User: What is the target, and where does the binder sit?

Expert: It is a VOC family protein from a Chloroflexota bacterium, possibly just one domain. The site is a largely acidic helix with neighbouring strand and loop residues.

User: The target sequence is: MVLQLAKAGMDVAIVVTDAERMVGFYRDTLGLTFQRSRQTGPGGTMHLLECGDSLLKLLDPPEPPPHRHARGGTRAQTGLRYLTIHVHNIDELVARCEAAGCHFPVPLRDSTGEGRYCQIEDPEGNVVQLQQLD

The starting nanobody is: EVQLVESGGGVVQPGGSLRLSCAASGSISNPIMAAWYRQAPGKQRELVALILGSGTIDSADSVKGRFTISRVNAKDTVYLQMNSLRPEDTALYYCYMMVRSGSGYEKYWGQGTLVTVSS

Predicted structure:
Amino acid sequence: MVLQLAKAGMDVAIVVTDAERMVGFYRDTLGLTFQRSRQTGPGGTMHLLECGDSLLKLLDPPEPPPHRHARGGTRAQTGLRYLTIHVHNIDELVARCEAAGCHFPVPLRDSTGEGRYCQIEDPEGNVVQLQQLD
Amino acid sequence: EVQLVESGGGVVQPGGSLRLSCAASGSISNPIMAAWYRQAPGKQRELVALILGSGTIDSADSVKGRFTISRVNAKDTVYLQMNSLRPEDTALYYCYMMVRSGSGYEKYWGQGTLVTVSS
């Protein structure tokens, strides 16, 4: 075994243009625990949300970047295109996302070996896969 | 075929109260979510309040503390108690239910009940 983890999660950062809306989505619609905000060295703000042992970091830079990512998931461009959150309450999450008016690039499906899953877009078009094996 | 039927709408003065009811015309078993939406003239339909199968409740900021969604489990009836009504609450109010069906969901809408808040 080569890799020796210090924690059982991986942290992910998303650069945002509307931090209030993005924090609201992950905290209130998806139910991630808001941990804290902190200033970054260049003068931006980073908002930290807990997803189990992982952190989702929403980085609000002091200057908006000149380019936005392409929407459209895996067919739009290369790079990181979605993250998966494994859950026990996918029906309730789907219902909350529907009530919030979220776009579902992949509607809820049931697939042998993969359980039930769907893909949603956050307010800035990043794709989150929700998945439930049990 | 299942249809949702709303009742309880009407005309009320500002500060008044109304209670909306929603009943299914057939059997709906264990909805994952029930909700109330509203649409004012010239505006888009918006979520007012929801109740999940777990009993978890959420509501729009504009109605928090004034409107309460509830459900009577034995009758599959959903209510919206509306207190401290304001003119901006004037709208057509729709009941919505989401029910698991096979690998997907069935989604039911009511016809709407009109609420008018005016002096």
């Amino acid at each position: 075994m080569v890799l020796q983890l210090a924690k059982a999660g991986m942290d992910v950062a998303i650069v945002v243009t509307d931090a209030e809306r993005m924090v609201g989505f992950y905290r209130d619609t998806l139910g991630l625990t808001f941990q804290r905000s902190r200033q970054t060295g260049p003068g931006g703000t980073m908002h930290l949300l807990e997803c189990g042992d992982s952190l989702l970091k929403l980085l609000d830079p002091p200057e908006p970047p000149p380019h936005r990512h392409a929407r459209g998931g895996t067919r739009a461009q290369t790079g990181l295109r979605y993250l998966t959150i494994h859950v026990h309450n996918i029906d309730e999450l789907v219902a909350r996302c529907e009530a919030a008016g979220c776009h579902f690039p992949v509607p809820l499906r049931d697939s042998t070996g993969e359980g039930r899953y769907c893909q949603i877009e956050d307010p800035e078009g990043n794709v989150v896969q929700l998945q439930q094996l049990d | 075929e299942v249809q949702l039927v709303e009742s309880g709408g009407g005309v009320v003065q500002p500060g008044g109260s109304l209670r909306l009811s929603c009943a299914a015309s057939g059997s709906i078993s264990n909805p994952i979510m029930a909700a109330w939406y509203r649409q004012a003239p010239g505006k888009q339909r918006e979520l007012v309040a929801l109740i999940l199968g777990s009993g978890t409740i959420d509501s729009a900021d504009s109605v928090k503390g004034r409107f309460t969604i509830s459900r009577v489990n034995a009758k599959d009836t959903v209510y919206l108690q509306m207190n401290s009504l304001r003119p901006e609450d004037t709208a057509l109010y729709y009941c919505y239910m989401m029910v698991r069906s096979g690998s997907g969901y069935e989604k039911y809408w009511g016809q709407g009940t009109l609420v008018t808040v005016s002096s």

What forms the interface?

Expert: The target's helix offers D91, E92, V94, A95, R96, E98 and A99, with L108, D110 and R116 nearby. All three binder CDR loops touch the site. Numbering is sequential along each chain, without an antibody scheme. Every structure and outcome here is a computer prediction, with no laboratory measurement behind it.

User: The first trial mutates the binder's CDR3, R to Q at position 100. What happens?

Expert: It is predicted to impair binding. Arginine forms a salt bridge with target D91, despite lying near the like-charged target R116. Neutral glutamine only grazes R116, so the bridge probably outweighs the repulsion.

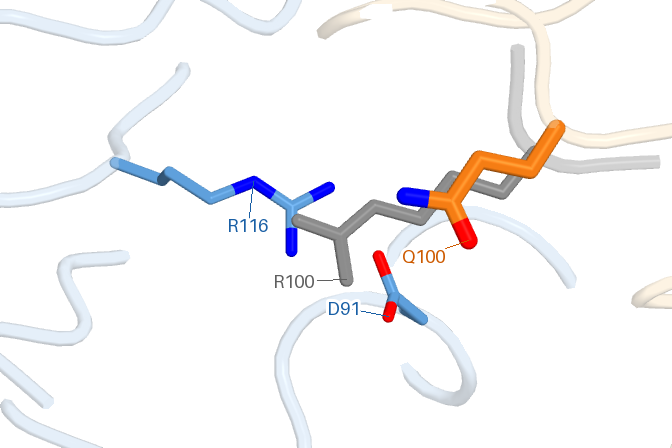
R to Q at position 100 near target D91 and R116, with the old side chain gray, the new orange and target residues blue. In every panel, a dashed line is a polar contact in that particular model; the discussion ignores those that don't recur across predictions.

User: What about S to R at position 54, Y to R at 96, S to I at 103 and K to N at 107?

Expert: Together they are predicted to destabilize the complex. The new arginines pair with target E92 and E98, but binder position 107 loses its own E98 salt bridge. Adding charge pairs is no guarantee of improvement.

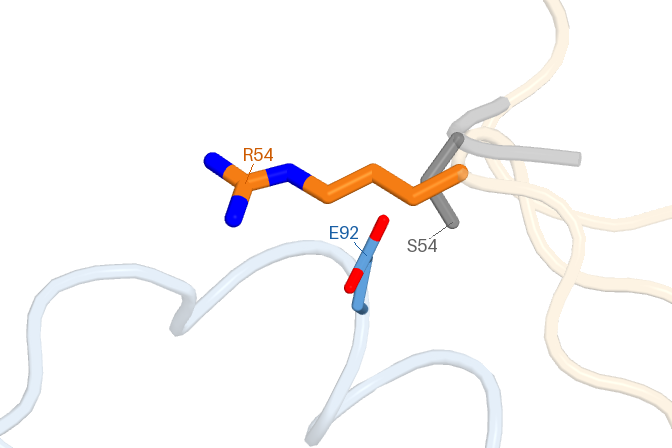
S to R at position 54, beside target E92.

User: And I to L at position 32, S to G at 54, T to S at 56 and S to E at 103?

Expert: This set is predicted to impair binding. Binder L32 still rests against target D91, but glycine drops the hydrogen bond to target E92, and the new glutamate lies near acidic target D110. No single cause is isolated.

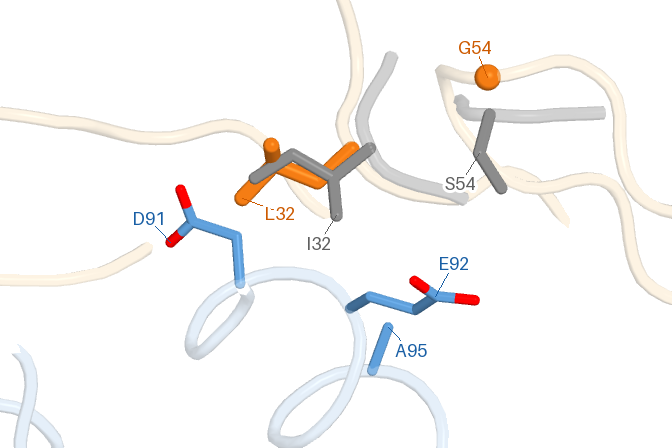
I to L at position 32 and S to G at 54, with target D91, E92 and A95.

User: Next, I to V at position 32, L to H at 52, T to V at 56 and R to K at 100?

Expert: These are predicted to destabilize the complex greatly. They alter residues touching target D91, E92 and R96, and no reliable pose emerges to show which matters.

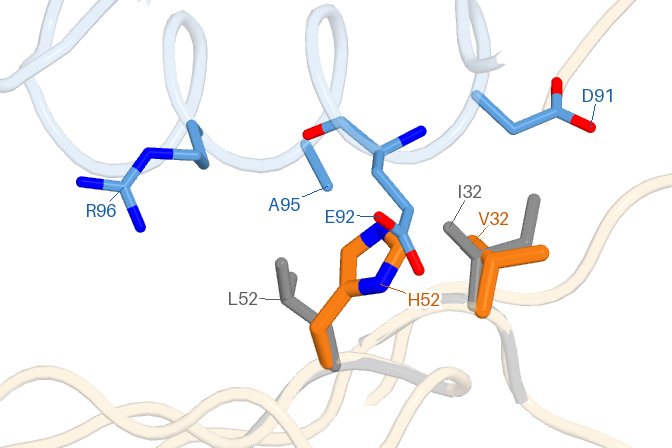
L to H at position 52 and I to V at 32, overlaid on the lead's pose with target D91, E92, A95 and R96.

User: How about S to D at position 54, Y to L at 105 and K to R at 107?

Expert: The trio is predicted to improve binding and becomes the current lead. Binder L105 keeps tyrosine's packing against target D91, V94 and L108, without its hydrogen bond. Binder R107 keeps the salt bridge to target E98 and adds packing, while binder Y96 gains a hydrogen bond there. The new aspartate makes no lasting contact.

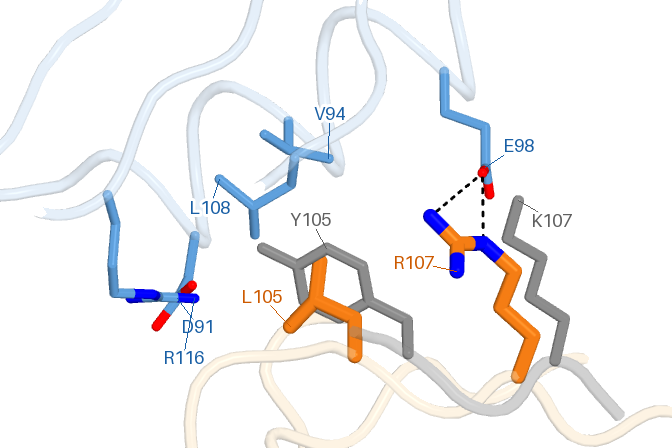
Y to L at position 105 and K to R at 107, with target D91, V94, E98, L108 and R116.

User: What does D to W at position 58 do?

Expert: It is predicted to impair binding severely. This CDR2 aspartate pairs with target R96, whereas tryptophan finds no stable partner, and binder M33 loses its packing against target A99. An acid seems to suit this spot.

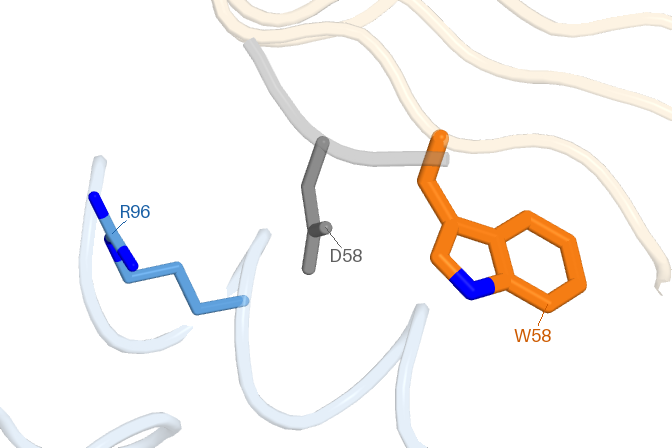
D to W at position 58, near target R96.

User: And M to R at position 33?

Expert: That is predicted to destabilize the complex sharply, leaving no dependable pose. This CDR1 methionine lies against target A95 and A99, small nonpolar residues that probably accommodate a charge poorly.

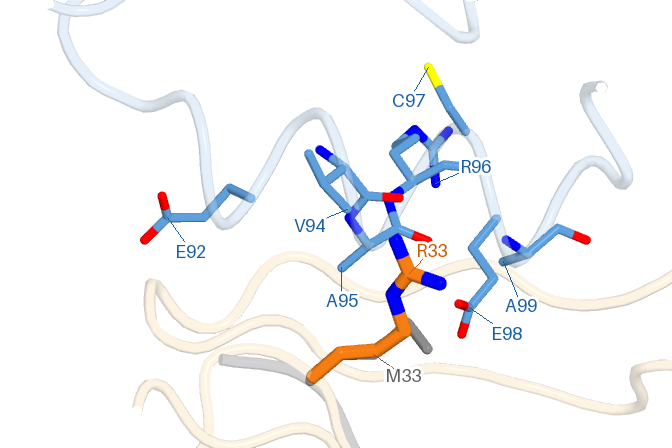
M to R at position 33, overlaid on the lead's pose around target A95 and A99.

User: What about Y to W at position 96, R to K at 100, S to H at 103 and R to Y at 107?

Expert: The combination is predicted to impair binding greatly, and its placement is uncertain. It replaces both hydrogen-bonding or charged partners of target E98, plus residues contacting target D91 and D110, so blame cannot be assigned.

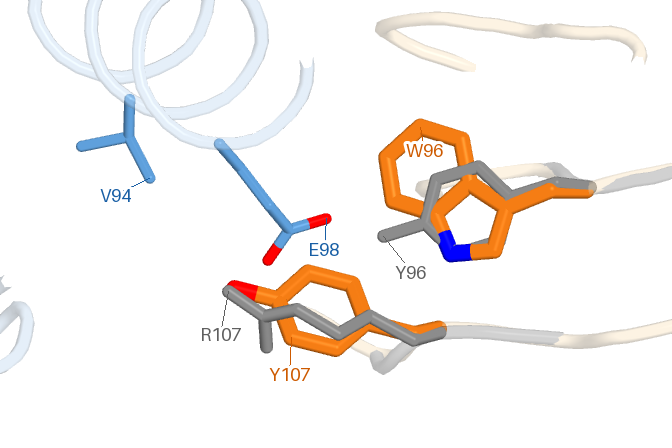
R to Y at position 107 and Y to W at 96, overlaid on the lead's pose with target V94 and E98.

User: And R to H at position 107 alone?

Expert: This is predicted to destabilize the complex strongly, with no trustworthy pose. Histidine is shorter and mostly neutral, so it likely cannot reproduce arginine's salt bridge to target E98.

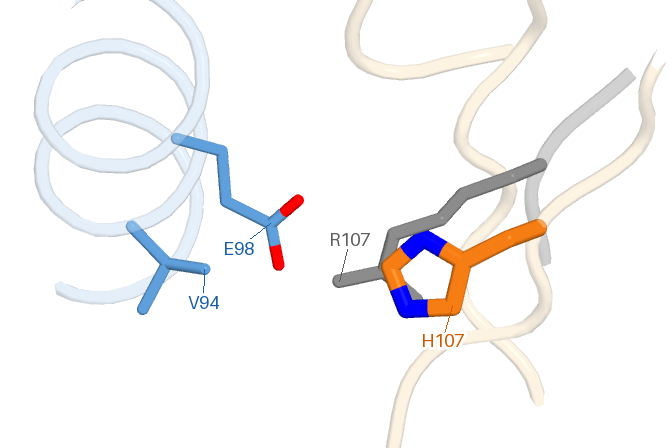
R to H at position 107, near target V94 and E98.

User: Next, S to H at position 103, G to T at 104 and L to S at 105?

Expert: These are predicted to impair binding heavily, and the pose is unresolved. In the current lead, this CDR3 stretch touches target D110 and R116 and covers target V94 and L108. Small, polar serine may leave that nonpolar patch uncovered.

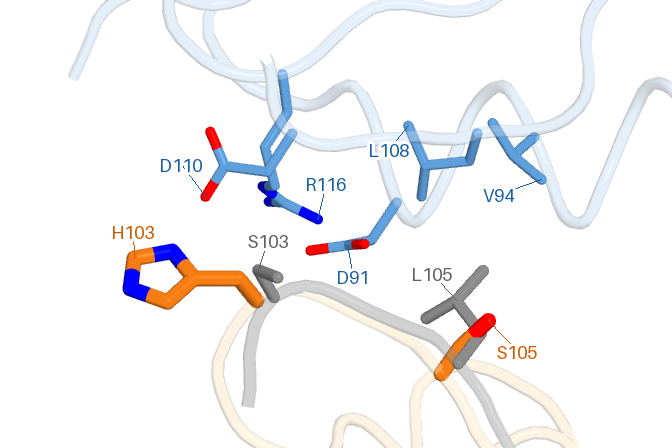
S to H at position 103 and L to S at 105, with target D91, V94, L108, D110 and R116.

User: How do M to F at position 33, M to L at 98 and L to Y at 105 fare?

Expert: They are predicted to destabilize the complex greatly, giving no reliable pose. Both methionines contact target A95, and their less flexible replacements may fit badly, though the tyrosine could also be responsible.

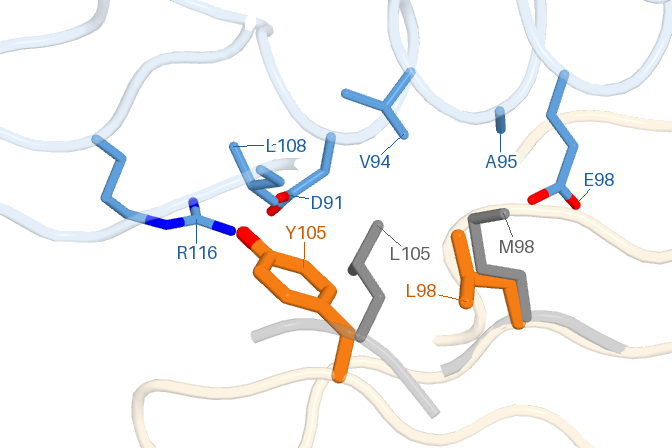
L to Y at position 105 and M to L at 98, overlaid on the lead's pose around target V94, A95 and L108.

User: What about L to W at position 105?

Expert: Tryptophan is predicted to impair binding severely, with no convincing placement. Its double ring may be too bulky for leucine's spot against target D91, V94 and L108.

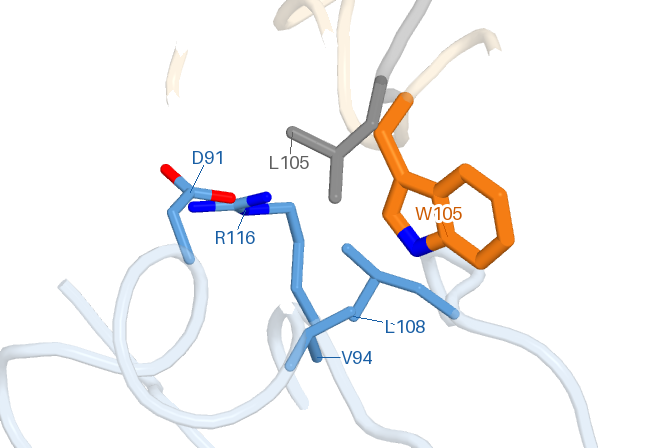
L to W at position 105, with target D91, V94, L108 and R116.

User: And L to I at position 52?

Expert: This mutation is predicted to stabilize the complex and joins the current lead. Leucine only brushes target A95 and R96, while isoleucine packs against target E92 and R96. Binder D54 also gains a salt bridge to R96, and binder T56 a hydrogen bond. Branching nearer the backbone may seat CDR2 better.

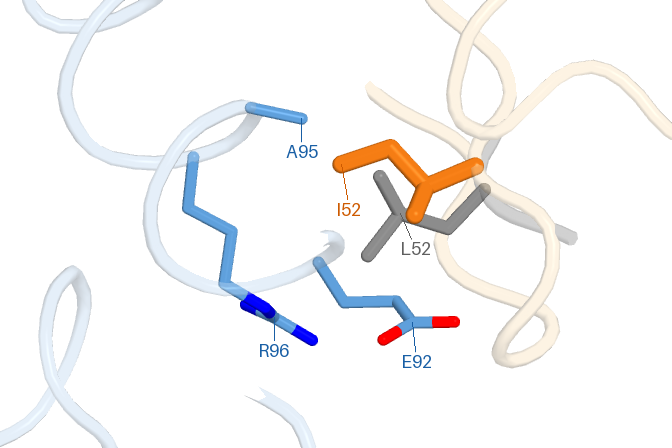
L to I at position 52, with target E92, A95 and R96.

User: What does L to Y at position 105 do alone?

Expert: It is predicted to impair binding greatly. Tyrosine retains the packing and regains its hydrogen bond to target D91, but binder D54 loses its salt bridge to target R96, and binder S103 its backbone hydrogen bond to target R116. The ring may shift the binder at its neighbours' expense.

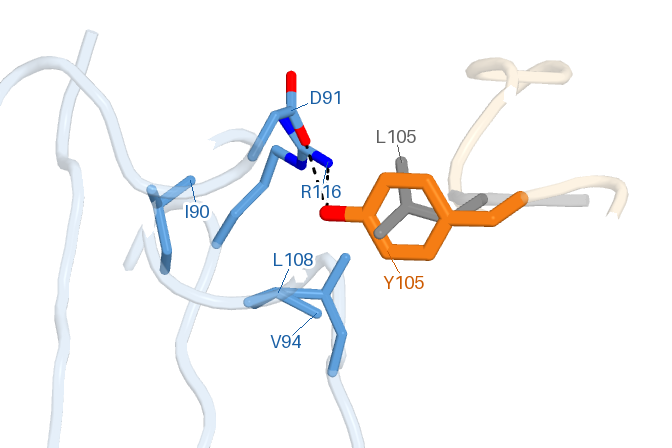
L to Y at position 105, with target D91, V94, L108 and R116.

User: And M to R at position 98?

Expert: Arginine is predicted to destabilize the complex sharply, leaving the pose uncertain. The methionine lies against target A95 and E98. Despite that nearby acid, nonpolar packing appears more useful here than charge.

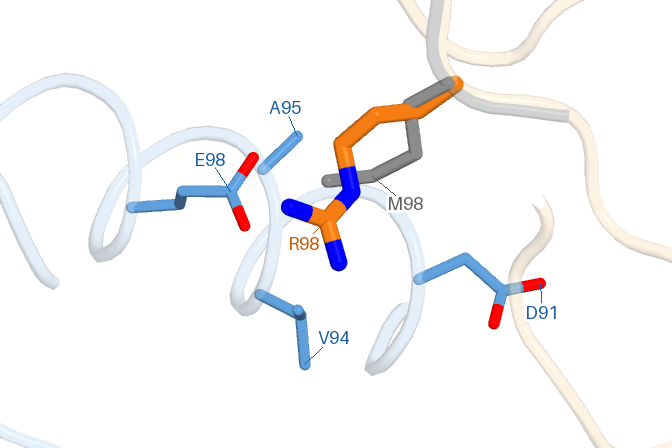
M to R at position 98, overlaid on the lead's pose around target A95 and E98.

User: How about P to F at position 31, L to A at 50, G to S at 53 and G to K at 104?

Expert: Together they are predicted to improve binding, and all enter the current lead. Binder S53 adds a hydrogen bond to target E92, and binder I52 gains packing against target A95. The phenylalanine and lysine make no lasting contact, and the alanine only grazes target A99, so contacts do not explain their roles.

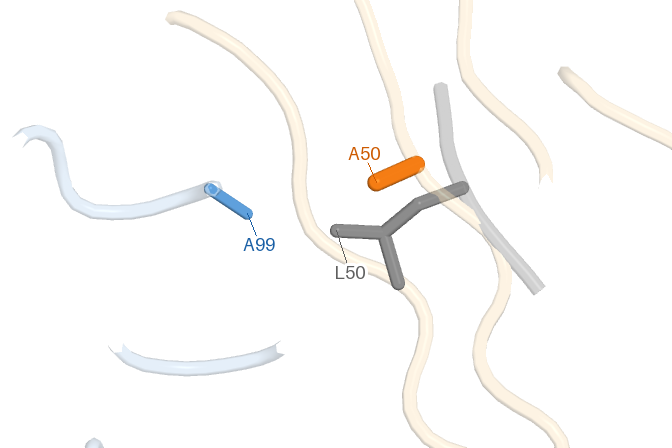
L to A at position 50, near target A99.

User: And S to K at position 53, S to E at 103 and L to V at 105?

Expert: These are predicted to impair binding. Lysine touches target E92 without serine's hydrogen bond, glutamate loses the hydrogen bonds to target D110 and R116, and the shorter valine no longer reaches target V94. Each may contribute.

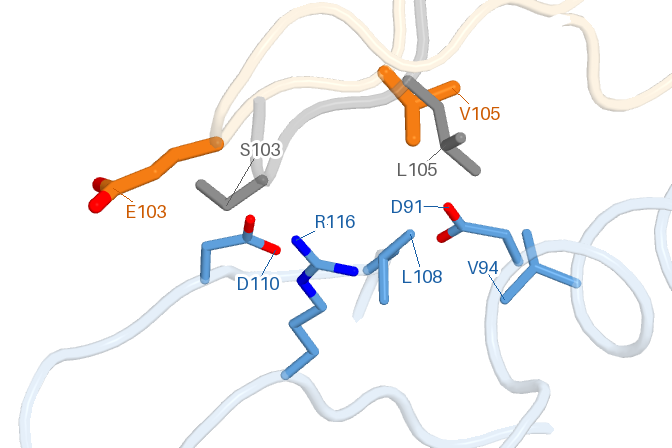
L to V at position 105 and S to E at 103, with target D91, V94, L108, D110 and R116.

User: What about T to P at position 56, R to G at 100 and R to N at 107?

Expert: The set is predicted to destabilize the complex greatly, with no dependable pose. It removes the side chains that hydrogen-bond to target R96 and form salt bridges with target D91 and E98.

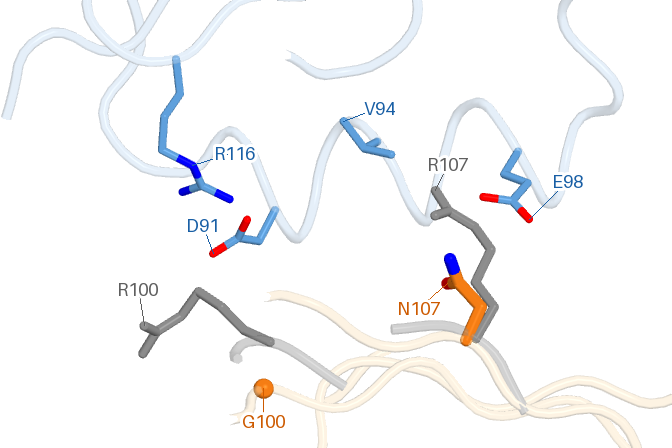
R to N at position 107 and R to G at 100, overlaid on the lead's pose with target D91, V94, E98 and R116.

User: Which design is best overall?

Expert: The current lead, predicted to bind far better than the start, with a confidently modelled interface. Its mutations give the binder F31, A50, I52, S53, D54, K104, L105 and R107.

Its sequence is: EVQLVESGGGVVQPGGSLRLSCAASGSISNFIMAAWYRQAPGKQRELVAAIISDGTIDSADSVKGRFTISRVNAKDTVYLQMNSLRPEDTALYYCYMMVRSGSKLERYWGQGTLVTVSS

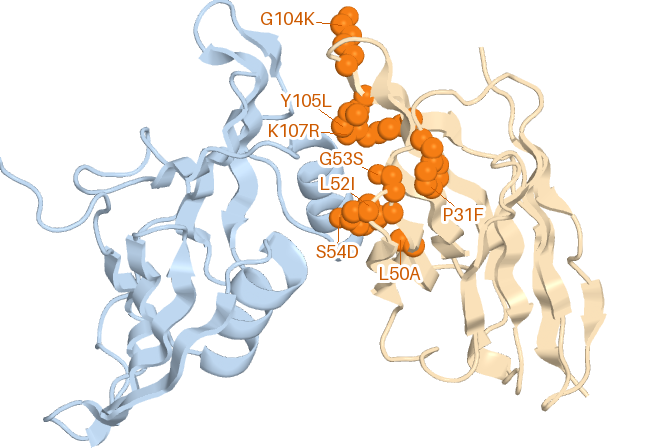
The final complex, with the target pale blue, the binder pale orange and side chains that differ from the start as orange spheres.

User: What does this target want from a binder?

Expert: The predictions favor charged partners around a nonpolar centre. Binder R100 and R107 pair with target D91 and E98, while binder D54 and T56 engage target R96. Binder M33, I52 and M98 cover target A95, and binder L105 fits against target V94 and L108. Small binder serines at 53 and 103 supply hydrogen bonds to target E92 and D110, though their contributions are not isolated.

The predictions disfavor arginine at binder positions 33 and 98, aromatic bulk at 105, and losing the positive charge at 100 or 107. They also favor aspartate over tryptophan at 58, although it shows no steady contact in the final model.